The target was a DC-UbP/UBTD2 N-terminal domain-containing protein from Pentapetalae, and the binder was a nanobody. All the structures and binding outcomes here were computed, and none was measured.

Target sequence: MGCAGSSQAKGDGSAKKIRKPKPWKHPQPITNSQLVQLREEFWDTAPHYGGRKEIWDALRAAAEADINLAQAIVDSAGVIIQNPDMTVCYDERGAKYELPKYVLSEPTNLIQEG

Starting nanobody: QVQLVESGGGLVQAGGSLRLSCAASGRTSSIYRMGWFRQAPGKEREFVAAIQRIKGRTYYADSVKGRFTISRDNAKNTVYLQMNSLKPEDTAVYYCAADTRFYGLYDYPGSYNYWGQGTQVTVSS

In silico complex, binder last:
Amino acid sequence: MGCAGSSQAKGDGSAKKIRKPKPWKHPQPITNSQLVQLREEFWDTAPHYGGRKEIWDALRAAAEADINLAQAIVDSAGVIIQNPDMTVCYDERGAKYELPKYVLSEPTNLIQEG
Amino acid sequence: QVQLVESGGGLVQAGGSLRLSCAASGRTSSIYRMGWFRQAPGKEREFVAAIQRIKGRTYYADSVKGRFTISRDNAKNTVYLQMNSLKPEDTAVYYCAADTRFYGLYDYPGSYNYWGQGTQVTVSS
């Protein structure tokens, strides 16, 4: 008989404030078009290795939004933030979601368009 | 851990064909994609082909497009490279590689964190 308090009990306790990754270098300098390709390959492939589509869709939307909108998205989807830069998250079933930094921000060694 | 073992290399006449195999063992469910690289004496290791483990999308270096075909048999955790219309410049040690990290571009050797020991392919004129 789940208590009505479950609708009030924000099982999320205190949602962590998220931030963009700190400045980082990609192991190789890449162009913007290569970065786009890398990101598309990640989002297309990662859901096949586990997790739920709804959570993956929320994470992609958050990764592509400004930080305030991203915070709202992860909070509303019930994403459990492990690392404040969103590189490690969980869902309520315990599935782990690992996001490479390149889907979350641009590397400092991005090659100006070629 | 993932272990990779290549086979199928050898000597072949120009215009001929060879089929390379790469058998993966260990924690193969973590493999995101596998690829083939090659290295000729005195040259840097260069990308040849790659294939995603689950989705099956393939990638090829321009120098081998239309001549080489990468394929996979996930039940056997094995990737194949069918090499047709071989040329002397295809002579190299061919290495199998696996990526378990989603780390970088498919054609960058640093994206792959497991490597086989290589198999020699020699194309005589």

Residues are numbered sequentially along each chain, not by an antibody scheme. The nanobody began with CDR1 and CDR2 against a helical stretch of the target. Its Y32, R33, Q52 and Y59 converged on target E41, while K55 and R57 formed salt bridges with target D44. Binder I54 lay against target H48 and Y49, and the backbone of I31 hydrogen-bonded to that same tyrosine.

In CDR3, F102 rested on target F42, T45 and A46, with a backbone hydrogen bond to the target's Y102. Binder Y103, L105 and Y108 covered a target loop and the neighbouring helix, from P27 to L38. Each mutant was built on the baseline, the best design up to that point, and compared with it. Every swap was in the nanobody.

The first mutant combined Y103->G and Y108->D in CDR3, and computed binding went down. The tyrosines had leaned on target P27 and Q28, and without them the nanobody could not be placed reliably. Losing aromatic cover over that loop may have been the cause, though neither swap could be blamed individually.

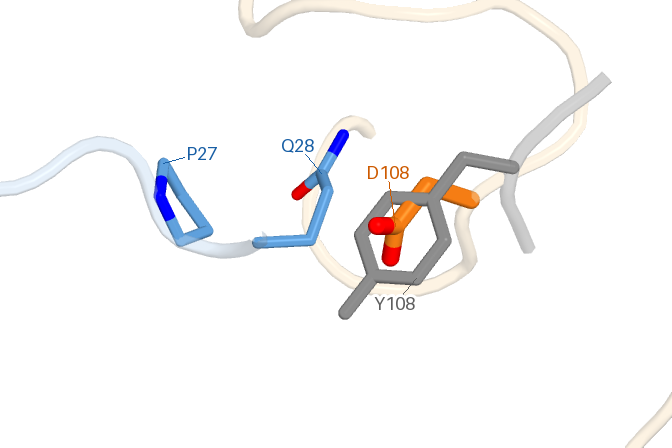
Y108->D near target P27 and Q28, with the old side chain gray, the new one orange and target residues blue. Only one of the repeated predictions is pictured each time, with dashes for its possible hydrogen bonds; the text counts only contacts that most of the models share.

Pairing Y59->E in CDR2 with Y108->K left computed binding about level. The glutamate gave up the tyrosine's hydrogen bond to target E41, while the lysine still lay against Q28, plausibly through its long carbon chain. Binder Y32 also traded target E41 and T45 for Y49. The swaps were either both tolerated or offset each other.

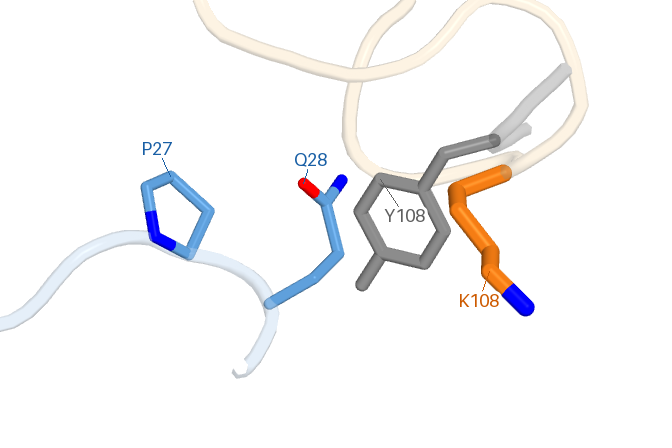
Y108->K beside target P27 and Q28.

Y103->F alone made little difference to computed binding. The ring stayed on target P27 and the backbone picked up a hydrogen bond to H26, so the tyrosine hydroxyl seemed dispensable.

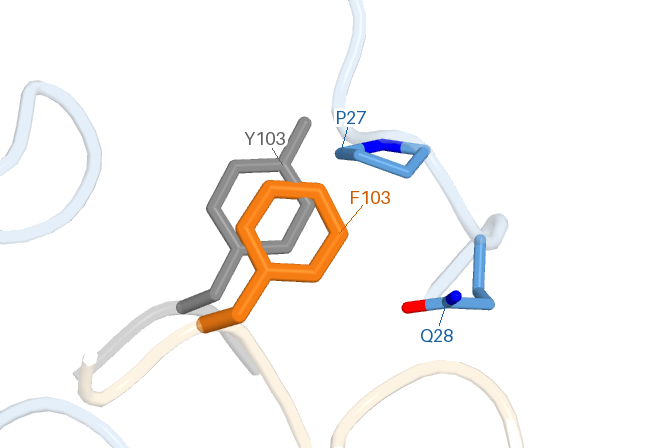
Y103->F with target P27 and Q28.

With Y32->L in CDR1 and G104->Y in CDR3, computed binding fell sharply. No dependable pose emerged. Leucine could not reproduce the tyrosine's hydrogen bond to target E41, and a large ring may have crowded the spot where glycine had only grazed target H26 and L38. Either swap could have been responsible.

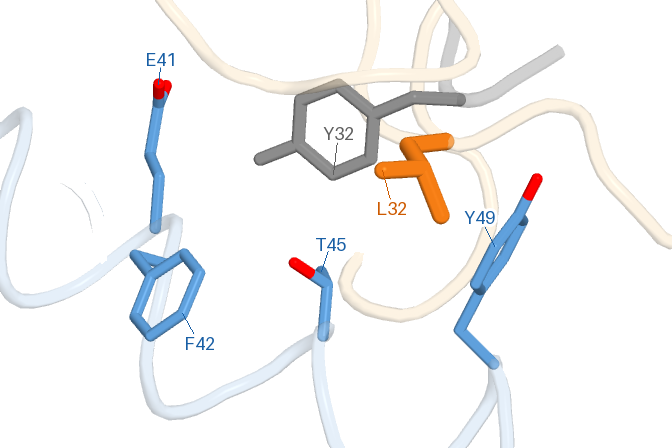
Y32->L among target E41, F42, T45 and Y49.

Computed binding held roughly steady after F102->H. Histidine kept the contact with target F42 and the backbone bond to target Y102, and it hydrogen-bonded to T45 where phenylalanine had packed on T45 and A46. This site apparently accepted a polar ring as readily as a greasy one.

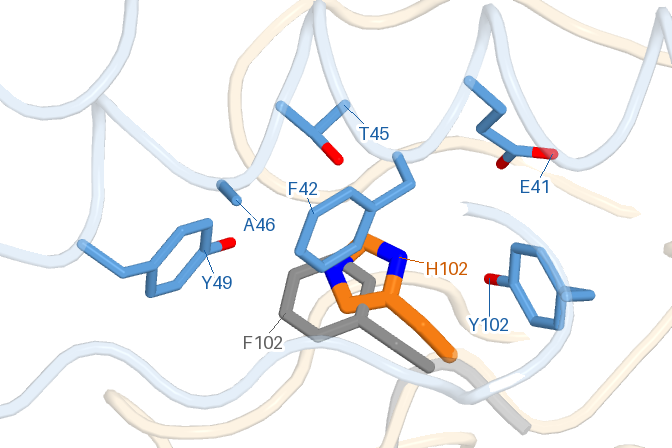
F102->H with target E41, F42, T45, A46, Y49 and Y102.

Y32->R sent computed binding up. Where the tyrosine had engaged target E41 and T45, the arginine lay against Y49. Its flat, positively charged tip is well suited to an aromatic ring, which may explain the gain, even as binder F102 lost touch with target A46 and L105 with L38. This mutant became the baseline.

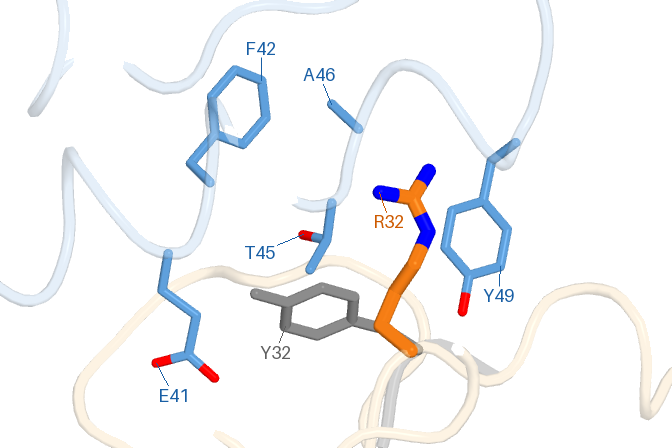
Y32->R with target E41, F42, T45, A46 and Y49.

Changing that residue again, R32->K, drove computed binding far down. The arginine had rested on target Y49, but the lysine version had no trustworthy pose. Since the charge was unchanged, arginine's shape, reach or hydrogen-bonding ability probably mattered.

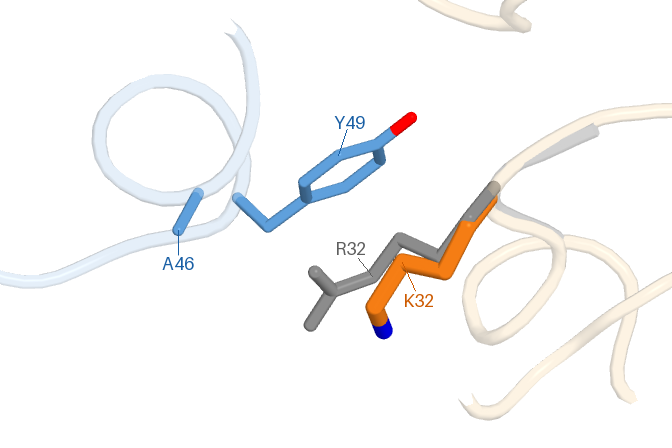
R32->K near target A46 and Y49.

The next mutant carried K55->G and Y103->D, and computed binding dropped steeply. Glycine surrendered the lysine's salt bridge to target D44 and its contact with H48. The aspartate made a backbone hydrogen bond to target H26 in place of the ring's contact with P27, and binder Q52 lost its bond to E41. The missing salt bridge was a plausible culprit, but this mutant could not separate the swaps.

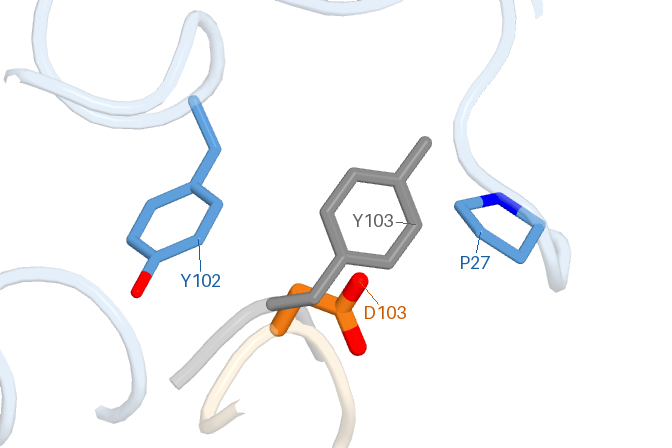
Y103->D near target P27 and Y102.

I54->Y together with Y108->H lowered computed binding. The new tyrosine in CDR2 still touched target H48 and Y49, and the histidine stayed on Q28 and even added a hydrogen bond to it. The contacts did not explain the decline.

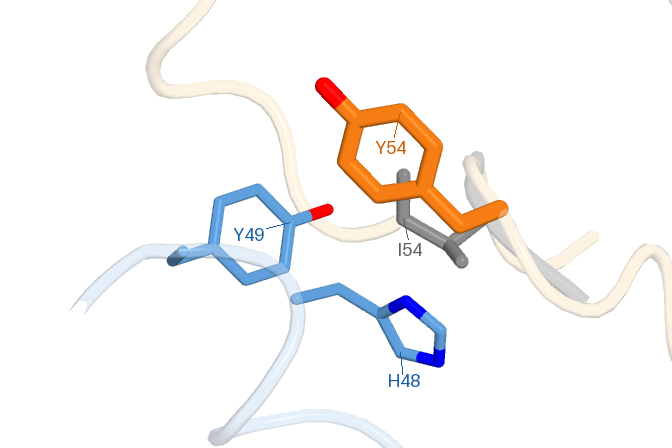
I54->Y against target H48 and Y49.

Computed binding went down a long way with Y108->L alone. Leucine touched target Q28 just as tyrosine had, so merely reaching that residue was not enough. A broad ring may fit along the glutamine better than a short, branched side chain.

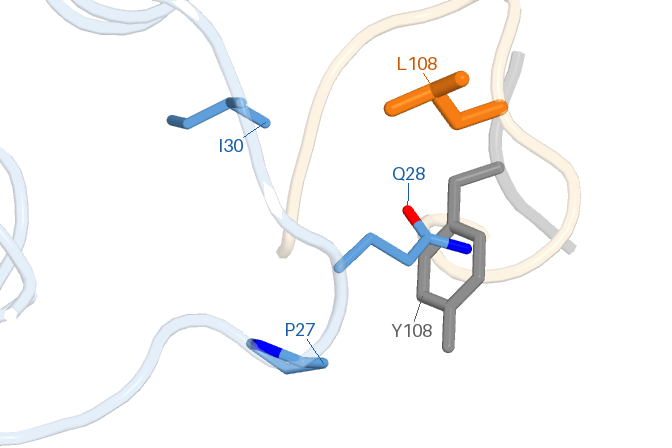
Y108->L with target P27, Q28 and I30.

R53->W in CDR2 and R101->K in CDR3 together raised computed binding. Position 53 only brushed target Y49 before and after, and position 101 had no lasting target contact in either form. Elsewhere, binder Q52 settled against target T45, the Y103 backbone bonded to H26, and R33 lost its salt bridge to E41. The benefit may have come indirectly through loop shape, and both swaps entered the baseline.

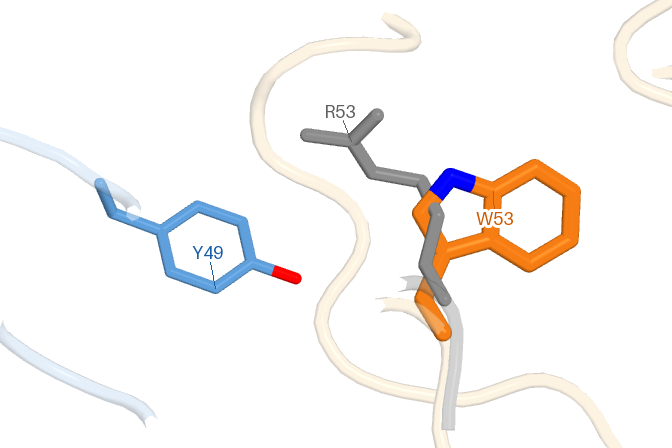
R53->W beside target Y49.

Combining I54->V with Y103->D also moved computed binding up. Valine kept the isoleucine's contacts with target H48 and Y49 and added T45, while position 103 retained its backbone bond to H26. Both swaps were carried forward. Aspartate was evidently acceptable here, which cast more suspicion on K55->G in the earlier pairing, although the background had changed.

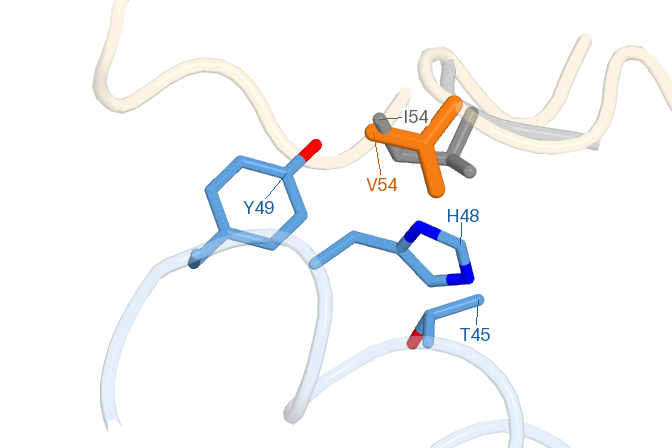
I54->V with target T45, H48 and Y49.

Restoring a ring with D103->F brought computed binding down. The backbone bond to target H26 survived, while neighbouring binder F102 shifted from target L38 to T45. Since this swap stood alone, aspartate was the better residue in this baseline, perhaps through its charge or its influence on CDR3's shape.

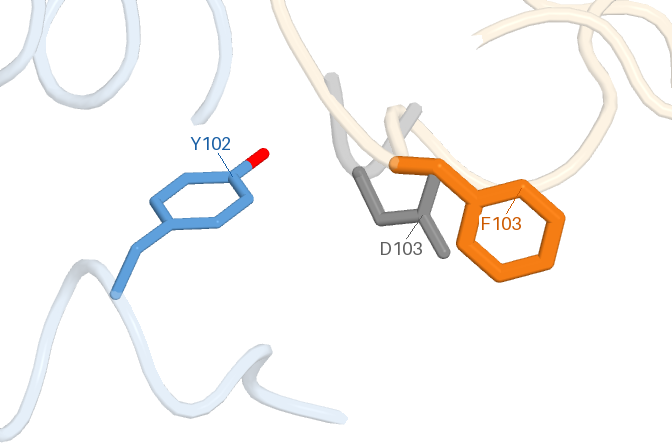
D103->F near target Y102.

Two CDR1 swaps, S29->F and R32->E, produced a large fall in computed binding. The serine had skimmed target Y49 and the arginine had rested on it, but the mutant had no reliable placement. Putting a negative charge near the target's acidic helix was probably unhelpful, though the bulky phenylalanine may have contributed.

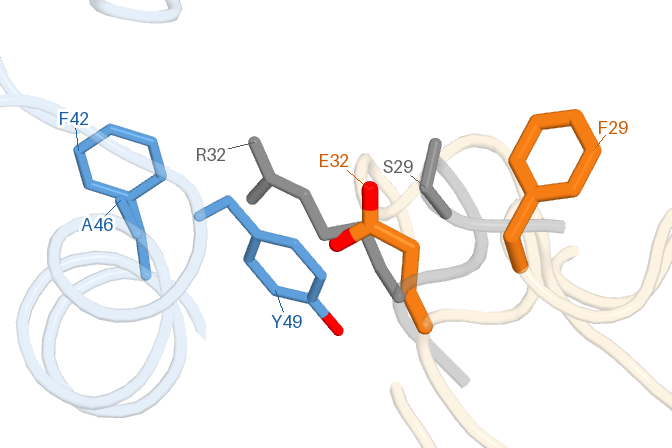
R32->E and S29->F near target F42, A46 and Y49.

Computed binding rose with G110->S in CDR3. Glycine had made no steady contact, whereas serine hydrogen-bonded to target Q28. The L105 backbone also bonded to Q28, binder Y108 reached target P29, and R32 gained a hydrogen bond to T45. A small polar residue, less flexible than glycine, may have helped seat the whole loop. The swap joined the baseline.

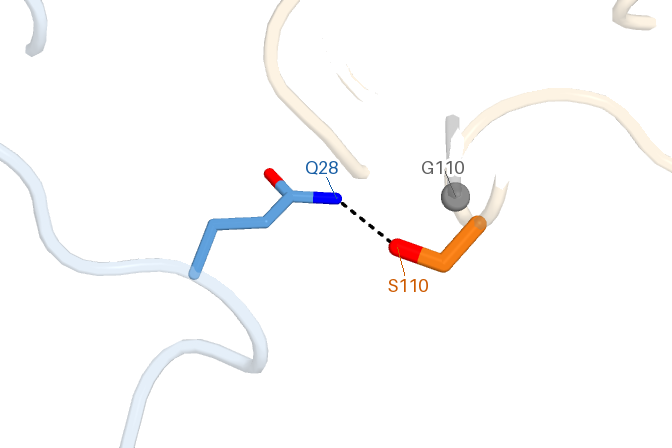
G110->S beside target Q28.

Reverting with V54->I left computed binding essentially unchanged. Isoleucine held target H48 and Y49 but not T45, so that extra contact seemed to count for little. This suggested that Y103->D had supplied most of the gain when it arrived alongside valine. The baseline kept V54.

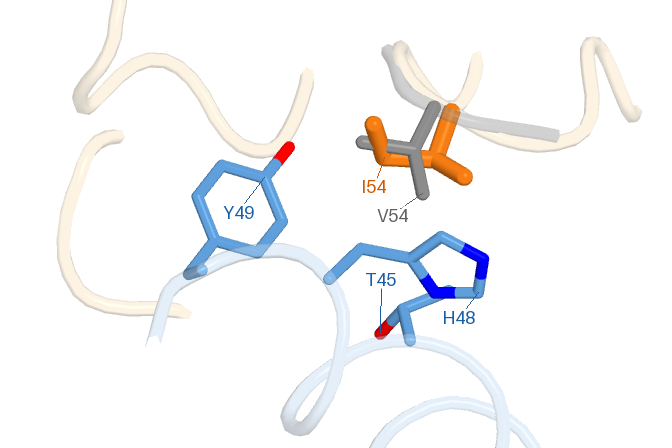
V54->I with target T45, H48 and Y49.

V54->N with Y108->S pushed computed binding down heavily. Asparagine stayed on target T45 and H48 but lost Y49, and serine replaced the ring's packing on Q28 and P29 with a hydrogen bond to Q28. Binder R33 regained its salt bridge to E41, but R57 lost its own to that residue, R32 let go of T45, and F102 left L38. Small polar residues seemed a poor exchange for packing at one or both sites.

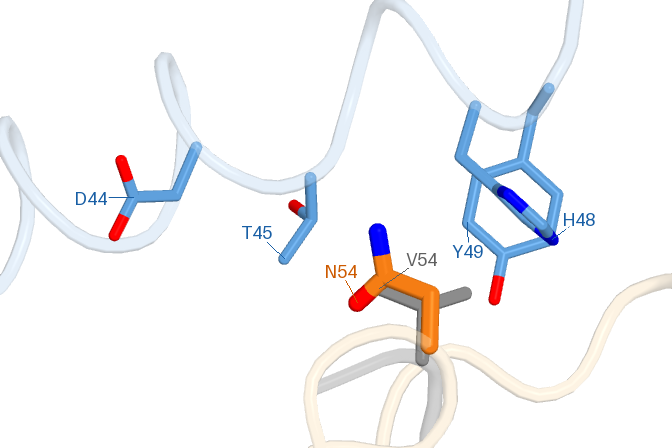
V54->N with target D44, T45, H48 and Y49.

After R57->M in CDR2, computed binding stayed about the same. The arginine had been paired with target E41, and methionine made no stable contact. That salt bridge apparently added little, perhaps because water competes well for charged groups. The baseline kept R57.

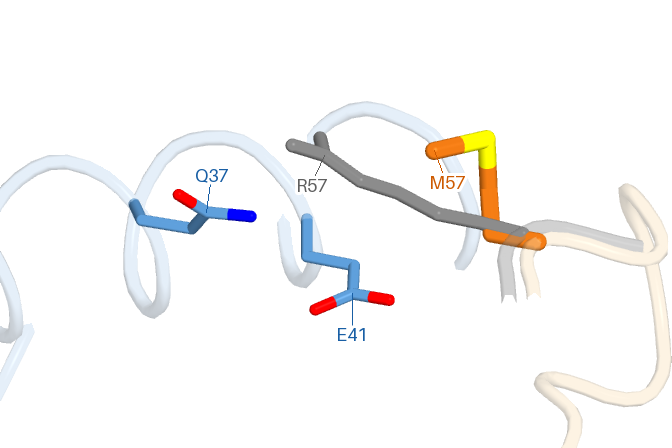
R57->M near target Q37 and E41.

The best design overall carried Y32->R, R53->W, I54->V, R101->K, Y103->D and G110->S. Its computed binding was far above that of the starting nanobody, and its interface was predicted with confidence.

Final nanobody: QVQLVESGGGLVQAGGSLRLSCAASGRTSSIRRMGWFRQAPGKEREFVAAIQWVKGRTYYADSVKGRFTISRDNAKNTVYLQMNSLKPEDTAVYYCAADTKFDGLYDYPSSYNYWGQGTQVTVSS

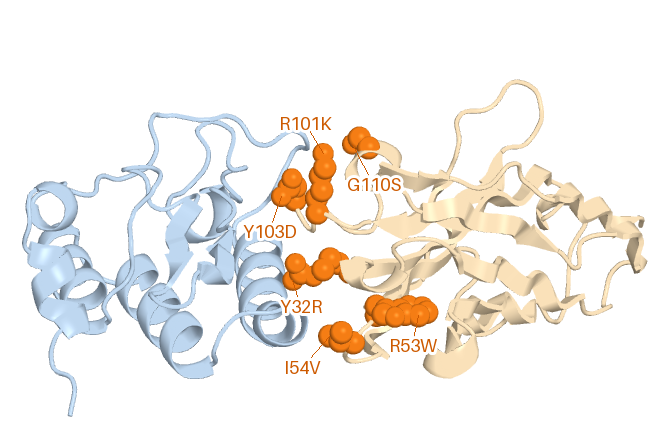
The whole final complex, with the target pale blue, the binder pale orange and side chains that differ from the start as orange spheres.

Along the target's helical face, the predictions favored arginine at binder position 32, lying on Y49 and bonding to T45, and a compact hydrophobic residue, valine or isoleucine, at 54 against H48 and Y49. They supported keeping K55 opposite target D44, though it was never changed alone, while the salt bridge from R57 to target E41 looked optional. A ring at binder 102, phenylalanine or histidine, suited target F42. W53 and K101 were favored only as a pair.

At the target's loop, the predictions favored gathering CDR3 around Q28, with tyrosine at 108 for packing and hydrogen bonds from S110, S111 and the L105 backbone. Position 103 met target H26 through its backbone and did better as aspartate than phenylalanine in the improved design. The clearest things to avoid were lysine at 32 and leucine at 108, each of which cut computed binding sharply on its own. Leucine or glutamate at 32, tyrosine or asparagine at 54, glycine at 55, and aspartate, histidine or serine at 108 also looked risky, though each was seen only alongside another swap.